A binder for PP6R2, a regulatory subunit of protein phosphatase 6, had to cover a chemically mixed site. Nonpolar side chains lay beside polar and charged ones on a largely helical surface, and burying the former risked stripping the latter of water without supplying new partners. All structures and binding outcomes described here were computed, not measured.

The target sequence: MFWKFDLNTTSHVDKLLDKEDVTLHELMDEDDILQECKAQNRKLLDFLCQQHCMEELVNLITHEPPVDMDEKVHVIFSMCCICKTCCFR

The starting minibinder, 80 residues long: SRAEIKRLLLQIAQLLDEIARKIMKLRRSKKDPARARRIIRRFEELVARHWNIVSERNPSEARTRRLKQNAEDLLDAINN

Predicted complex (target, then binder):
């Protein structure tokens, strides 16, 4: 993407989340994924609360991922744990 | 109480985050791979149990406190 700003308020993460078959890999490739986690994007957090996302993140933690992904994996894992726990009622 | 269980589960989530960070460092250091594998297996068990308790309709406070202790024990084992 070569856009310097988004003329609407919809993020690339939001557009991906509107897909029926979005994957965790697609979301982690987005430049703004960590910003959307910190902003507590509701659709993103709902996606991350799925068991398969937690399993994929655990696998990435326990198998040496590329070094440039360590921060993404750790931050997203932390958000998954916290988000899932916050839904506990 | 459910409020106490939620508080414990948030504390466990924080412990799991710390453990995950240390595991990624241990894996990259390549020191003592047998120890790293044992720590990873314990981590995987803790994550699975945390997910299960969060998903239960009627979780046990005792089981939740035991999970927190197990997470603290693992973090201590990693640090020592």
């Amino acid at each position: 993407m070569f856009w310097k700003f988004d003329l609407n308020t919809t993020s690339h993460v939001d557009k991906l989340l509107d897909k029926e078959d979005v994957t965790l890999h697609e979301l982690m490739d987005e430049d703004d994924i960590l910003q959307e986690c910190k902003a507590q994007n509701r659709k993103l957090l709902d996606f991350l609360c799925q068991q398969h996302c937690m399993e994929e993140l655990v696998n990435l933690i326990t198998h040496e991922p590329p070094v440039d992904m360590d921060e993404k994996v750790h931050v997203i894992f932390s958000m998954c744990c916290i988000c899932k726990t916050c839904c506990f009622r | 109480s459910r409020a106490e269980i939620k508080r414990l589960l948030l504390q466990i989530a924080q412990l799991l985050d710390e453990i995950a960070r240390k595991i990624m460092k241990l894996r990259r250091s390549k020191k003592d791979p047998a120890r790293a594998r044992r720590i990873i297996r314990r981590f995987e068990e803790l994550v699975a149990r945390h997910w299960n308790i969060v998903s239960e309709r009627n979780p046990s406070e005792a089981r939740t406190r035991r999970l927190k202790q197990n997470a603290e024990d693992l973090l201590d084992a990693i640090n020592n």

The binder presented two helices to the site. Helix 1 ran from target Phe88 past His74 to Asp70, while helix 2 covered target Met54, Val58 and Thr62. Both touched target Phe77. Each variant carried mutations in the binder and was compared with the template, the best design up to that point.

## Variant 1: position 50

It was through p.His50Trp that the binder was first modified, and its predicted affinity rose. On helix 2, the histidine had hydrogen-bonded to target Thr85, whereas tryptophan lay against target Cys81 and Lys84. The broader ring probably buried enough surface to outweigh the lost bond. This variant became the template.

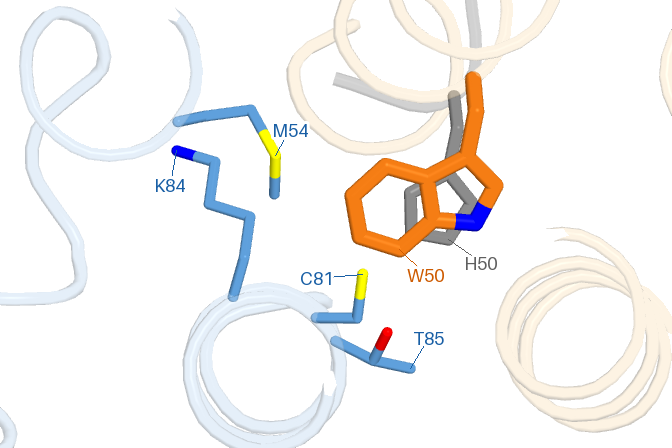
The p.His50Trp mutation, with the old side chain in gray, the new one in orange, and target Met54, Cys81, Lys84 and Thr85 in blue. Dashes in these pictures mark polar contacts in a single prediction; the text follows the consensus of the predictions, so the two can differ.

## Variant 2: position 17

With p.Asp17His in place, predicted binding rose. The helix 1 aspartate had hydrogen-bonded to target His74. Histidine kept that partner and added bonds to its backbone and to target Ser78. A ring able to both donate and accept hydrogen bonds apparently suited this polar patch, and the mutation was carried forward.

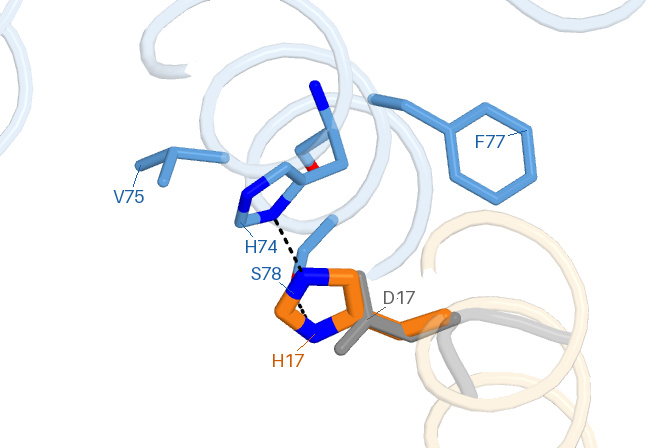
The p.Asp17His mutation beside target His74, Val75, Phe77 and Ser78.

## Variant 3: position 4

After p.Glu4Thr, the binder was predicted to hold the target about as tightly as the template did. Neither side chain made a lasting target contact from this helix 1 position, which probably explained why the charge was dispensable. The template kept glutamate.

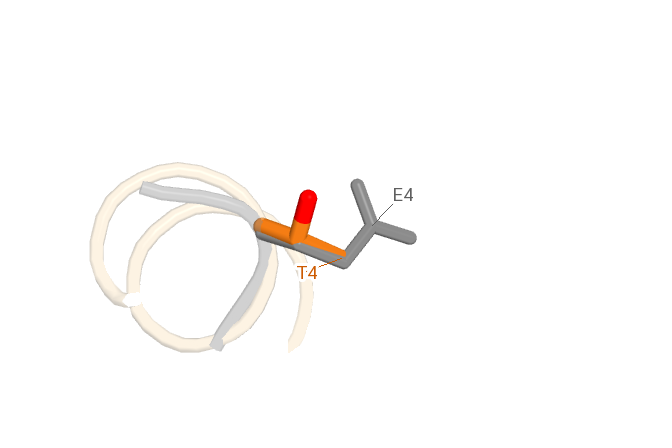
The p.Glu4Thr mutation, with no target residue near enough to draw.

## Variant 4: positions 5, 27, 30 and 43

The computed outcome of p.Ile5Val + p.Arg27Tyr + p.Lys30Glu + p.Phe43Val was a greatly destabilized complex. In the template, Ile5 had touched target Phe88, Arg27 had hydrogen-bonded to the backbone of target Ile61 and Thr62, and the loop residue Lys30 had grazed target Glu64. On helix 2, Phe43 had rested against target Ile61, Thr62 and Phe77.

The variant could not be placed reliably on the target, so its contacts were unknown. Lost hydrogen bonds, repulsion between glutamates and a cavity at position 43 were all plausible, but no single mutation could be blamed. None was kept.

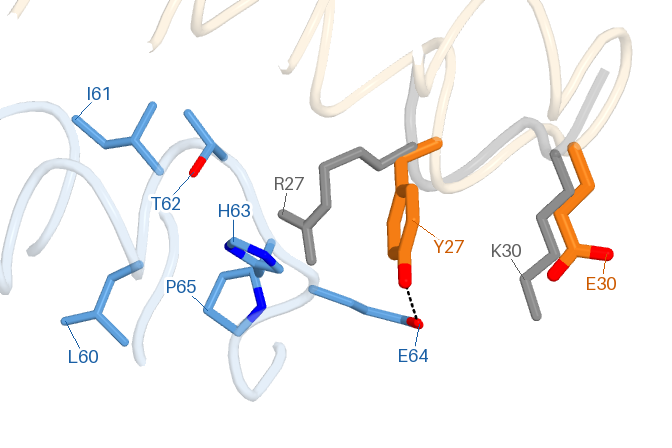
The p.Arg27Tyr + p.Lys30Glu mutations beside target Leu60, Ile61, Thr62, His63, Glu64 and Pro65.

## Variant 5: position 2

The binder was modified through p.Arg2Asn, and its predicted affinity held steady. At the start of helix 1, both residues touched target Phe88 and hydrogen-bonded to the backbone of target Arg89, against which asparagine also packed. These contacts seemed not to require a positive charge. Arginine stayed in the template.

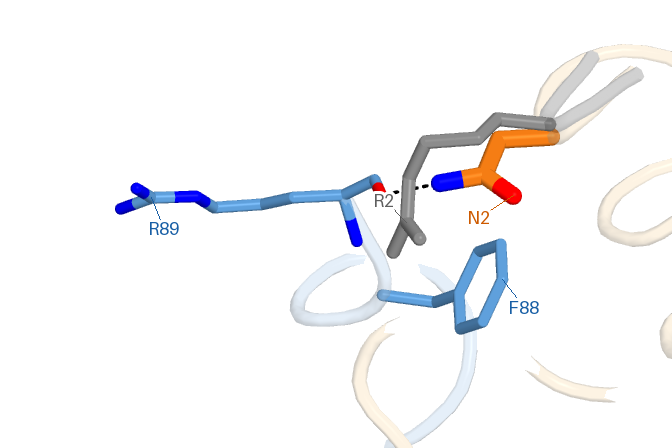
The p.Arg2Asn mutation near target Phe88 and Arg89.

## Variant 6: position 10

With p.Leu10Phe in place, modelled binding stayed level. Leucine had touched only target Thr85 from helix 1, while phenylalanine also reached target Ile82 and Cys86. Binder Lys6 gained a hydrogen bond to the backbone of that cysteine. The contacts did not explain the lack of benefit, and the mutation was dropped.

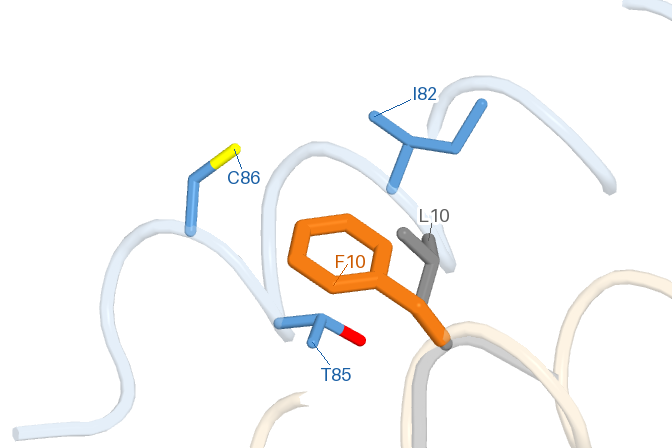
The p.Leu10Phe mutation with target Ile82, Thr85 and Cys86.

## Variant 7: position 23

After p.Ile23Phe, the binder's expected grip was about as tight as the template's. Isoleucine had sat against target Ile61, whereas the ring only brushed target Ile61 and Thr62. Extra bulk at this helix 1 position thus brought no closer packing, and it was not adopted.

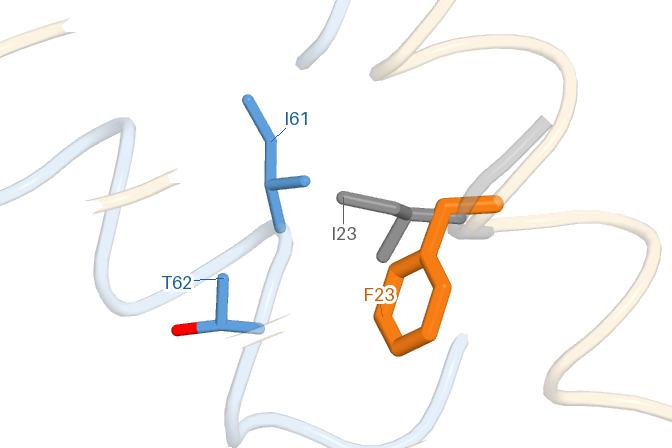
The p.Ile23Phe mutation beside target Ile61 and Thr62.

## Variant 8: position 30

The predicted outcome of p.Lys30Arg was a complex of essentially unchanged stability. Lysine had scarcely reached target Glu64, while arginine formed a salt bridge with it. Ion pairs in loops often gain little because water competes for both charges, which may have applied here. Lysine was retained.

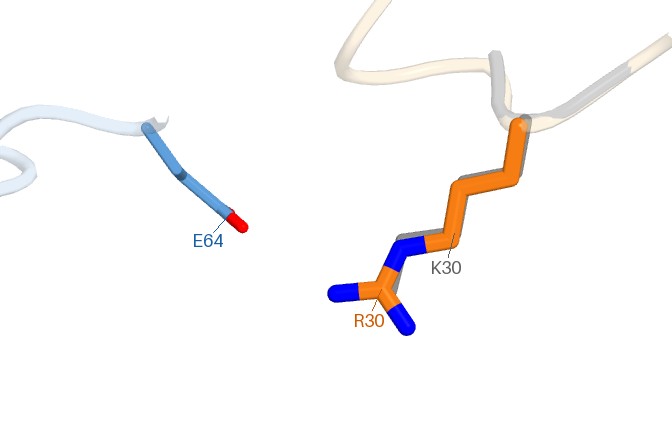
The p.Lys30Arg mutation near target Glu64.

## Variant 9: position 23 again

It was through p.Ile23Leu that the binder was next altered, and its computed affinity hardly moved. Like phenylalanine, leucine exchanged packing against target Ile61 for glancing contact with target Ile61 and Thr62. The position seemed tolerant of different nonpolar shapes, and isoleucine remained.

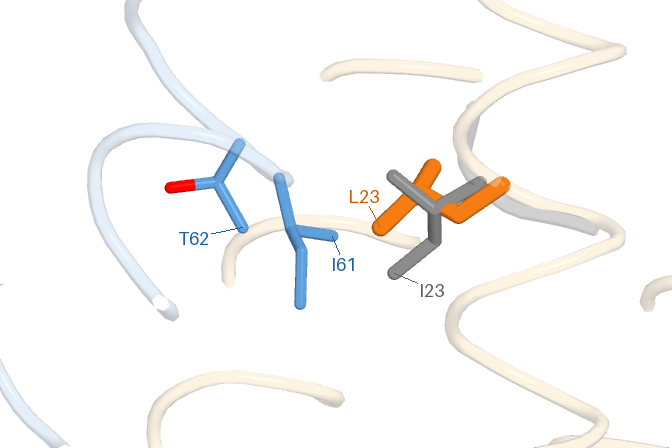
The p.Ile23Leu mutation beside target Ile61 and Thr62.

## Variant 10: positions 21, 34, 44 and 47

With p.Arg21Ala + p.Ala34Gly + p.Glu44Lys + p.Val47Phe in place, predicted binding rose. Ala21 gave up most of the arginine's contact with target His74, and position 34 had no lasting target contact before or after. On helix 2, Lys44 kept the glutamate's contact with target Thr62 and added target Val58. Phe47 met the same partners as valine, target Met54, Val58 and Phe77.

Elsewhere, binder Lys6 gained a hydrogen bond to the backbone of target Cys86, while binder His17 lost one to the backbone of target His74. Fuller coverage of the nonpolar patch by helix 2 was a plausible source of the gain, although no mutation was tested alone. All four entered the template.

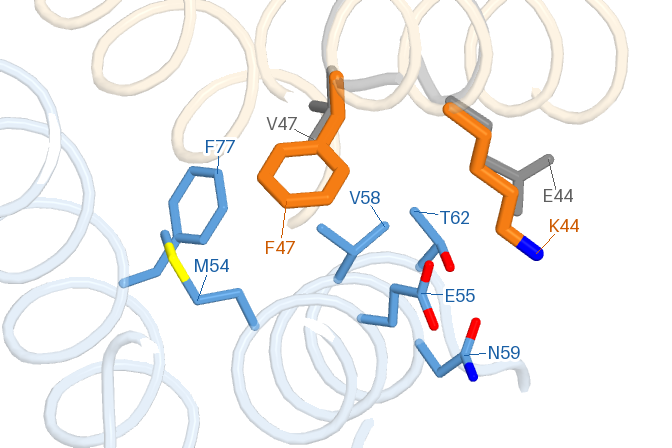
The p.Val47Phe + p.Glu44Lys mutations with target Met54, Glu55, Val58, Asn59, Thr62 and Phe77.

## Variant 11: position 16

After p.Leu16Ala, the binder was expected to hold on about as firmly as the template. Leucine had pressed against target Phe77 from helix 1, and alanine barely reached it. Binder Phe43 and Phe47 also covered that ring, perhaps making the leucine redundant. The template was unchanged.

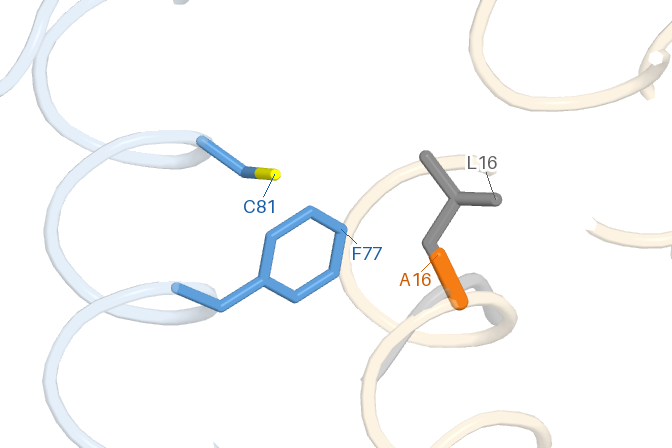
The p.Leu16Ala mutation near target Phe77 and Cys81.

## Variant 12: position 9

The p.Leu9Met mutation left the modelled complex about as stable as before. Both side chains lay against target Phe88 from helix 1, so one medium-sized nonpolar residue apparently stood in for another. Leucine was kept.

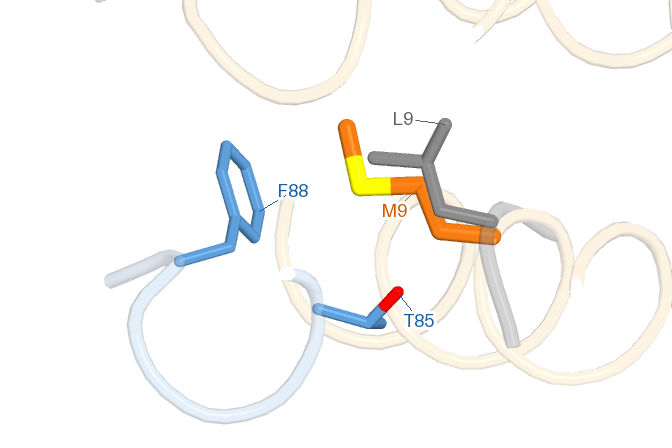
The p.Leu9Met mutation with target Thr85 and Phe88.

## Variant 13: position 5

The binder was modified through p.Ile5Val alone, and its predicted affinity held steady. Valine, one carbon smaller, preserved the contact with target Phe88. This suggested that the large loss in variant 4 had arisen from the other mutations, although the template had since changed. Valine was not carried forward.

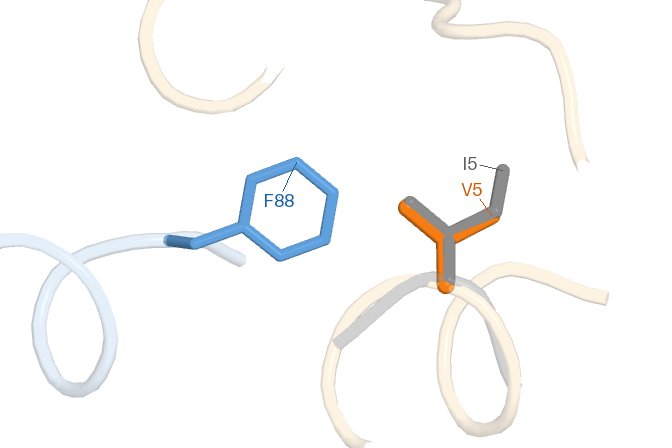
The p.Ile5Val mutation beside target Phe88.

## Variant 14: position 16 again

With p.Leu16Phe in place, computed binding stayed level. Phenylalanine rested against target Phe77 as leucine had. Since neither shrinking nor enlarging this residue made a clear difference, its size seemed to matter little. Leucine remained.

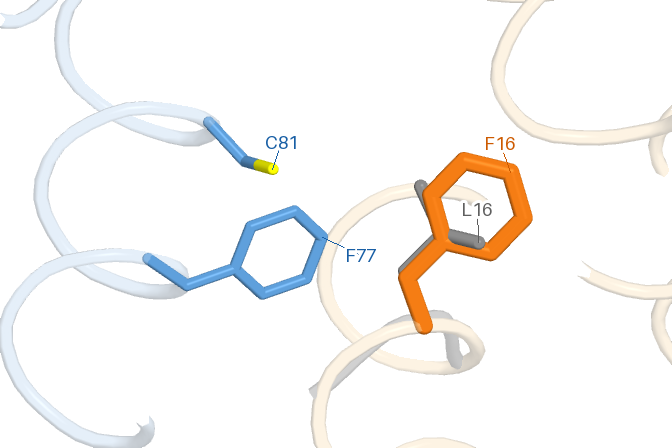
The p.Leu16Phe mutation near target Phe77 and Cys81.

## Variant 15: position 43

After p.Phe43Trp, the binder was predicted to hold the target more loosely than the template did. Tryptophan retained the contacts with target Val58, Thr62 and Phe77 and added target Ile61. However, binder Ala13, Leu16 and Ile23 lost their contacts with target Cys81, Phe77 and Thr62, respectively. The larger ring on helix 2 may have wedged helix 1 away from the surface. The mutation was discarded.

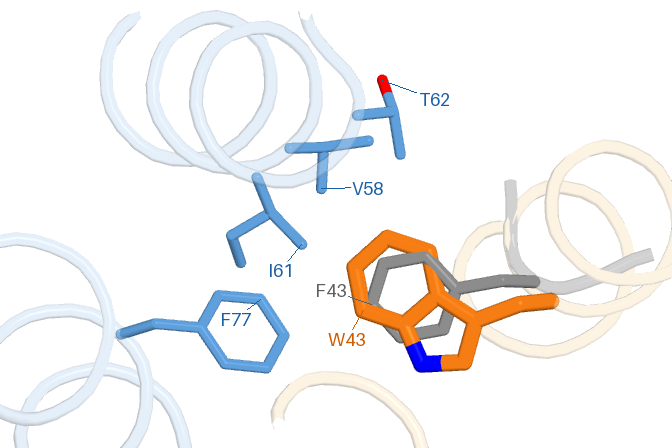
The p.Phe43Trp mutation among target Val58, Ile61, Thr62 and Phe77.

## Variant 16: position 13

The computed outcome of p.Ala13Asp was little change in the stability of the complex. Alanine had touched target Cys81; aspartate also reached target Ile82 and hydrogen-bonded to target Thr85. The cost of dehydrating a carboxylate may have offset these gains, as may a new approach of binder Arg57 to the like-charged target Arg89. Alanine was retained.

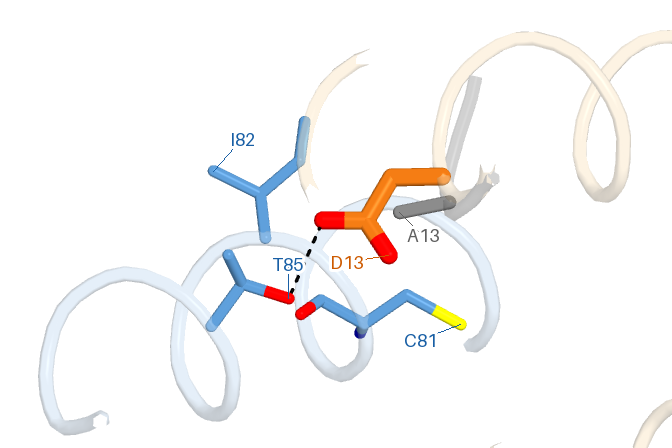
The p.Ala13Asp mutation with target Cys81, Ile82 and Thr85.

## Variant 17: positions 13, 47, 51 and 56

It was through p.Ala13Val + p.Phe47Tyr + p.Trp51His + p.Glu56Gln that the binder was modified, and its predicted affinity held steady. Val13 still touched target Cys81, and Tyr47 still covered target Met54, Val58 and Phe77. His51 stayed against target Gln51 and Lys84 but lost the tryptophan's hydrogen bond to the former and its contact with target Met54. Loop position 56 only skimmed target Phe88 in either form. Most packing survived, though opposing effects could have cancelled. None of the four was adopted.

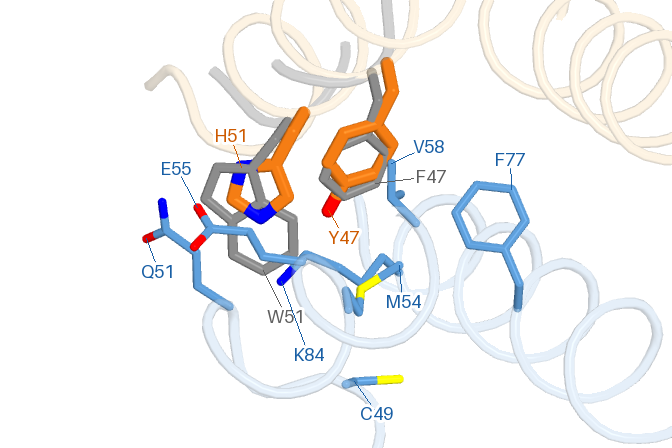
The p.Phe47Tyr + p.Trp51His mutations with target Cys49, Gln51, Met54, Glu55, Val58, Phe77 and Lys84.

## What the predictions favored

The best design was variant 10, carrying p.Asp17His + p.Arg21Ala + p.Ala34Gly + p.Glu44Lys + p.Val47Phe + p.His50Trp. It was predicted to bind far better than the starting design, with a confidently modelled interface.

Its sequence: SRAEIKRLLLQIAQLLHEIAAKIMKLRRSKKDPGRARRIIRRFKELFARWWNIVSERNPSEARTRRLKQNAEDLLDAINN

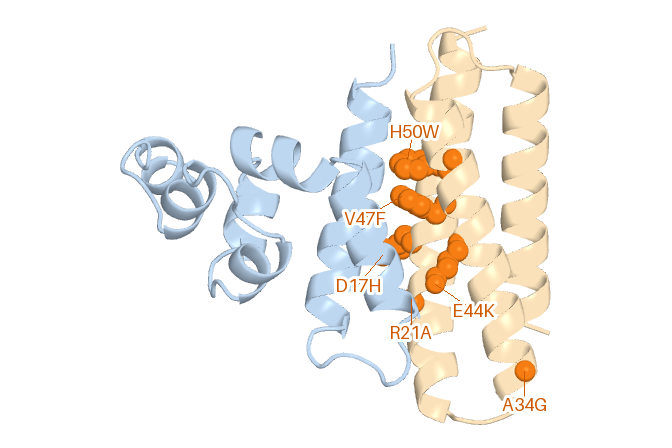
The whole final complex, with the target in pale blue, the binder in pale orange and the side chains that differ from the start as orange spheres.

The predictions favored an aromatic face on helix 2: Phe43 and Phe47 over target Val58 and Phe77, and Trp50 against target Cys81 and Lys84. On helix 1, they favored His17 as a hydrogen-bonding partner for target His74 and Ser78. Only Trp50 and His17 were individually shown to improve predicted binding; Phe47 and Lys44 came within a group. At the ends of the final interface, binder Lys6 bonded to the target backbone, nonpolar residues at positions 5 and 9 met target Phe88, and binder Arg27 and Arg28 paired with target Asp70.

The predictions argued against tryptophan at position 43, and against the combination that shrank this ring, removed Arg27 and placed an acid near target Glu64. Extra bulk at positions 10, 16 and 23 and new polar bonds at positions 13 and 30 were tolerated without clear benefit, so an added contact alone was a poor guide to predicted affinity.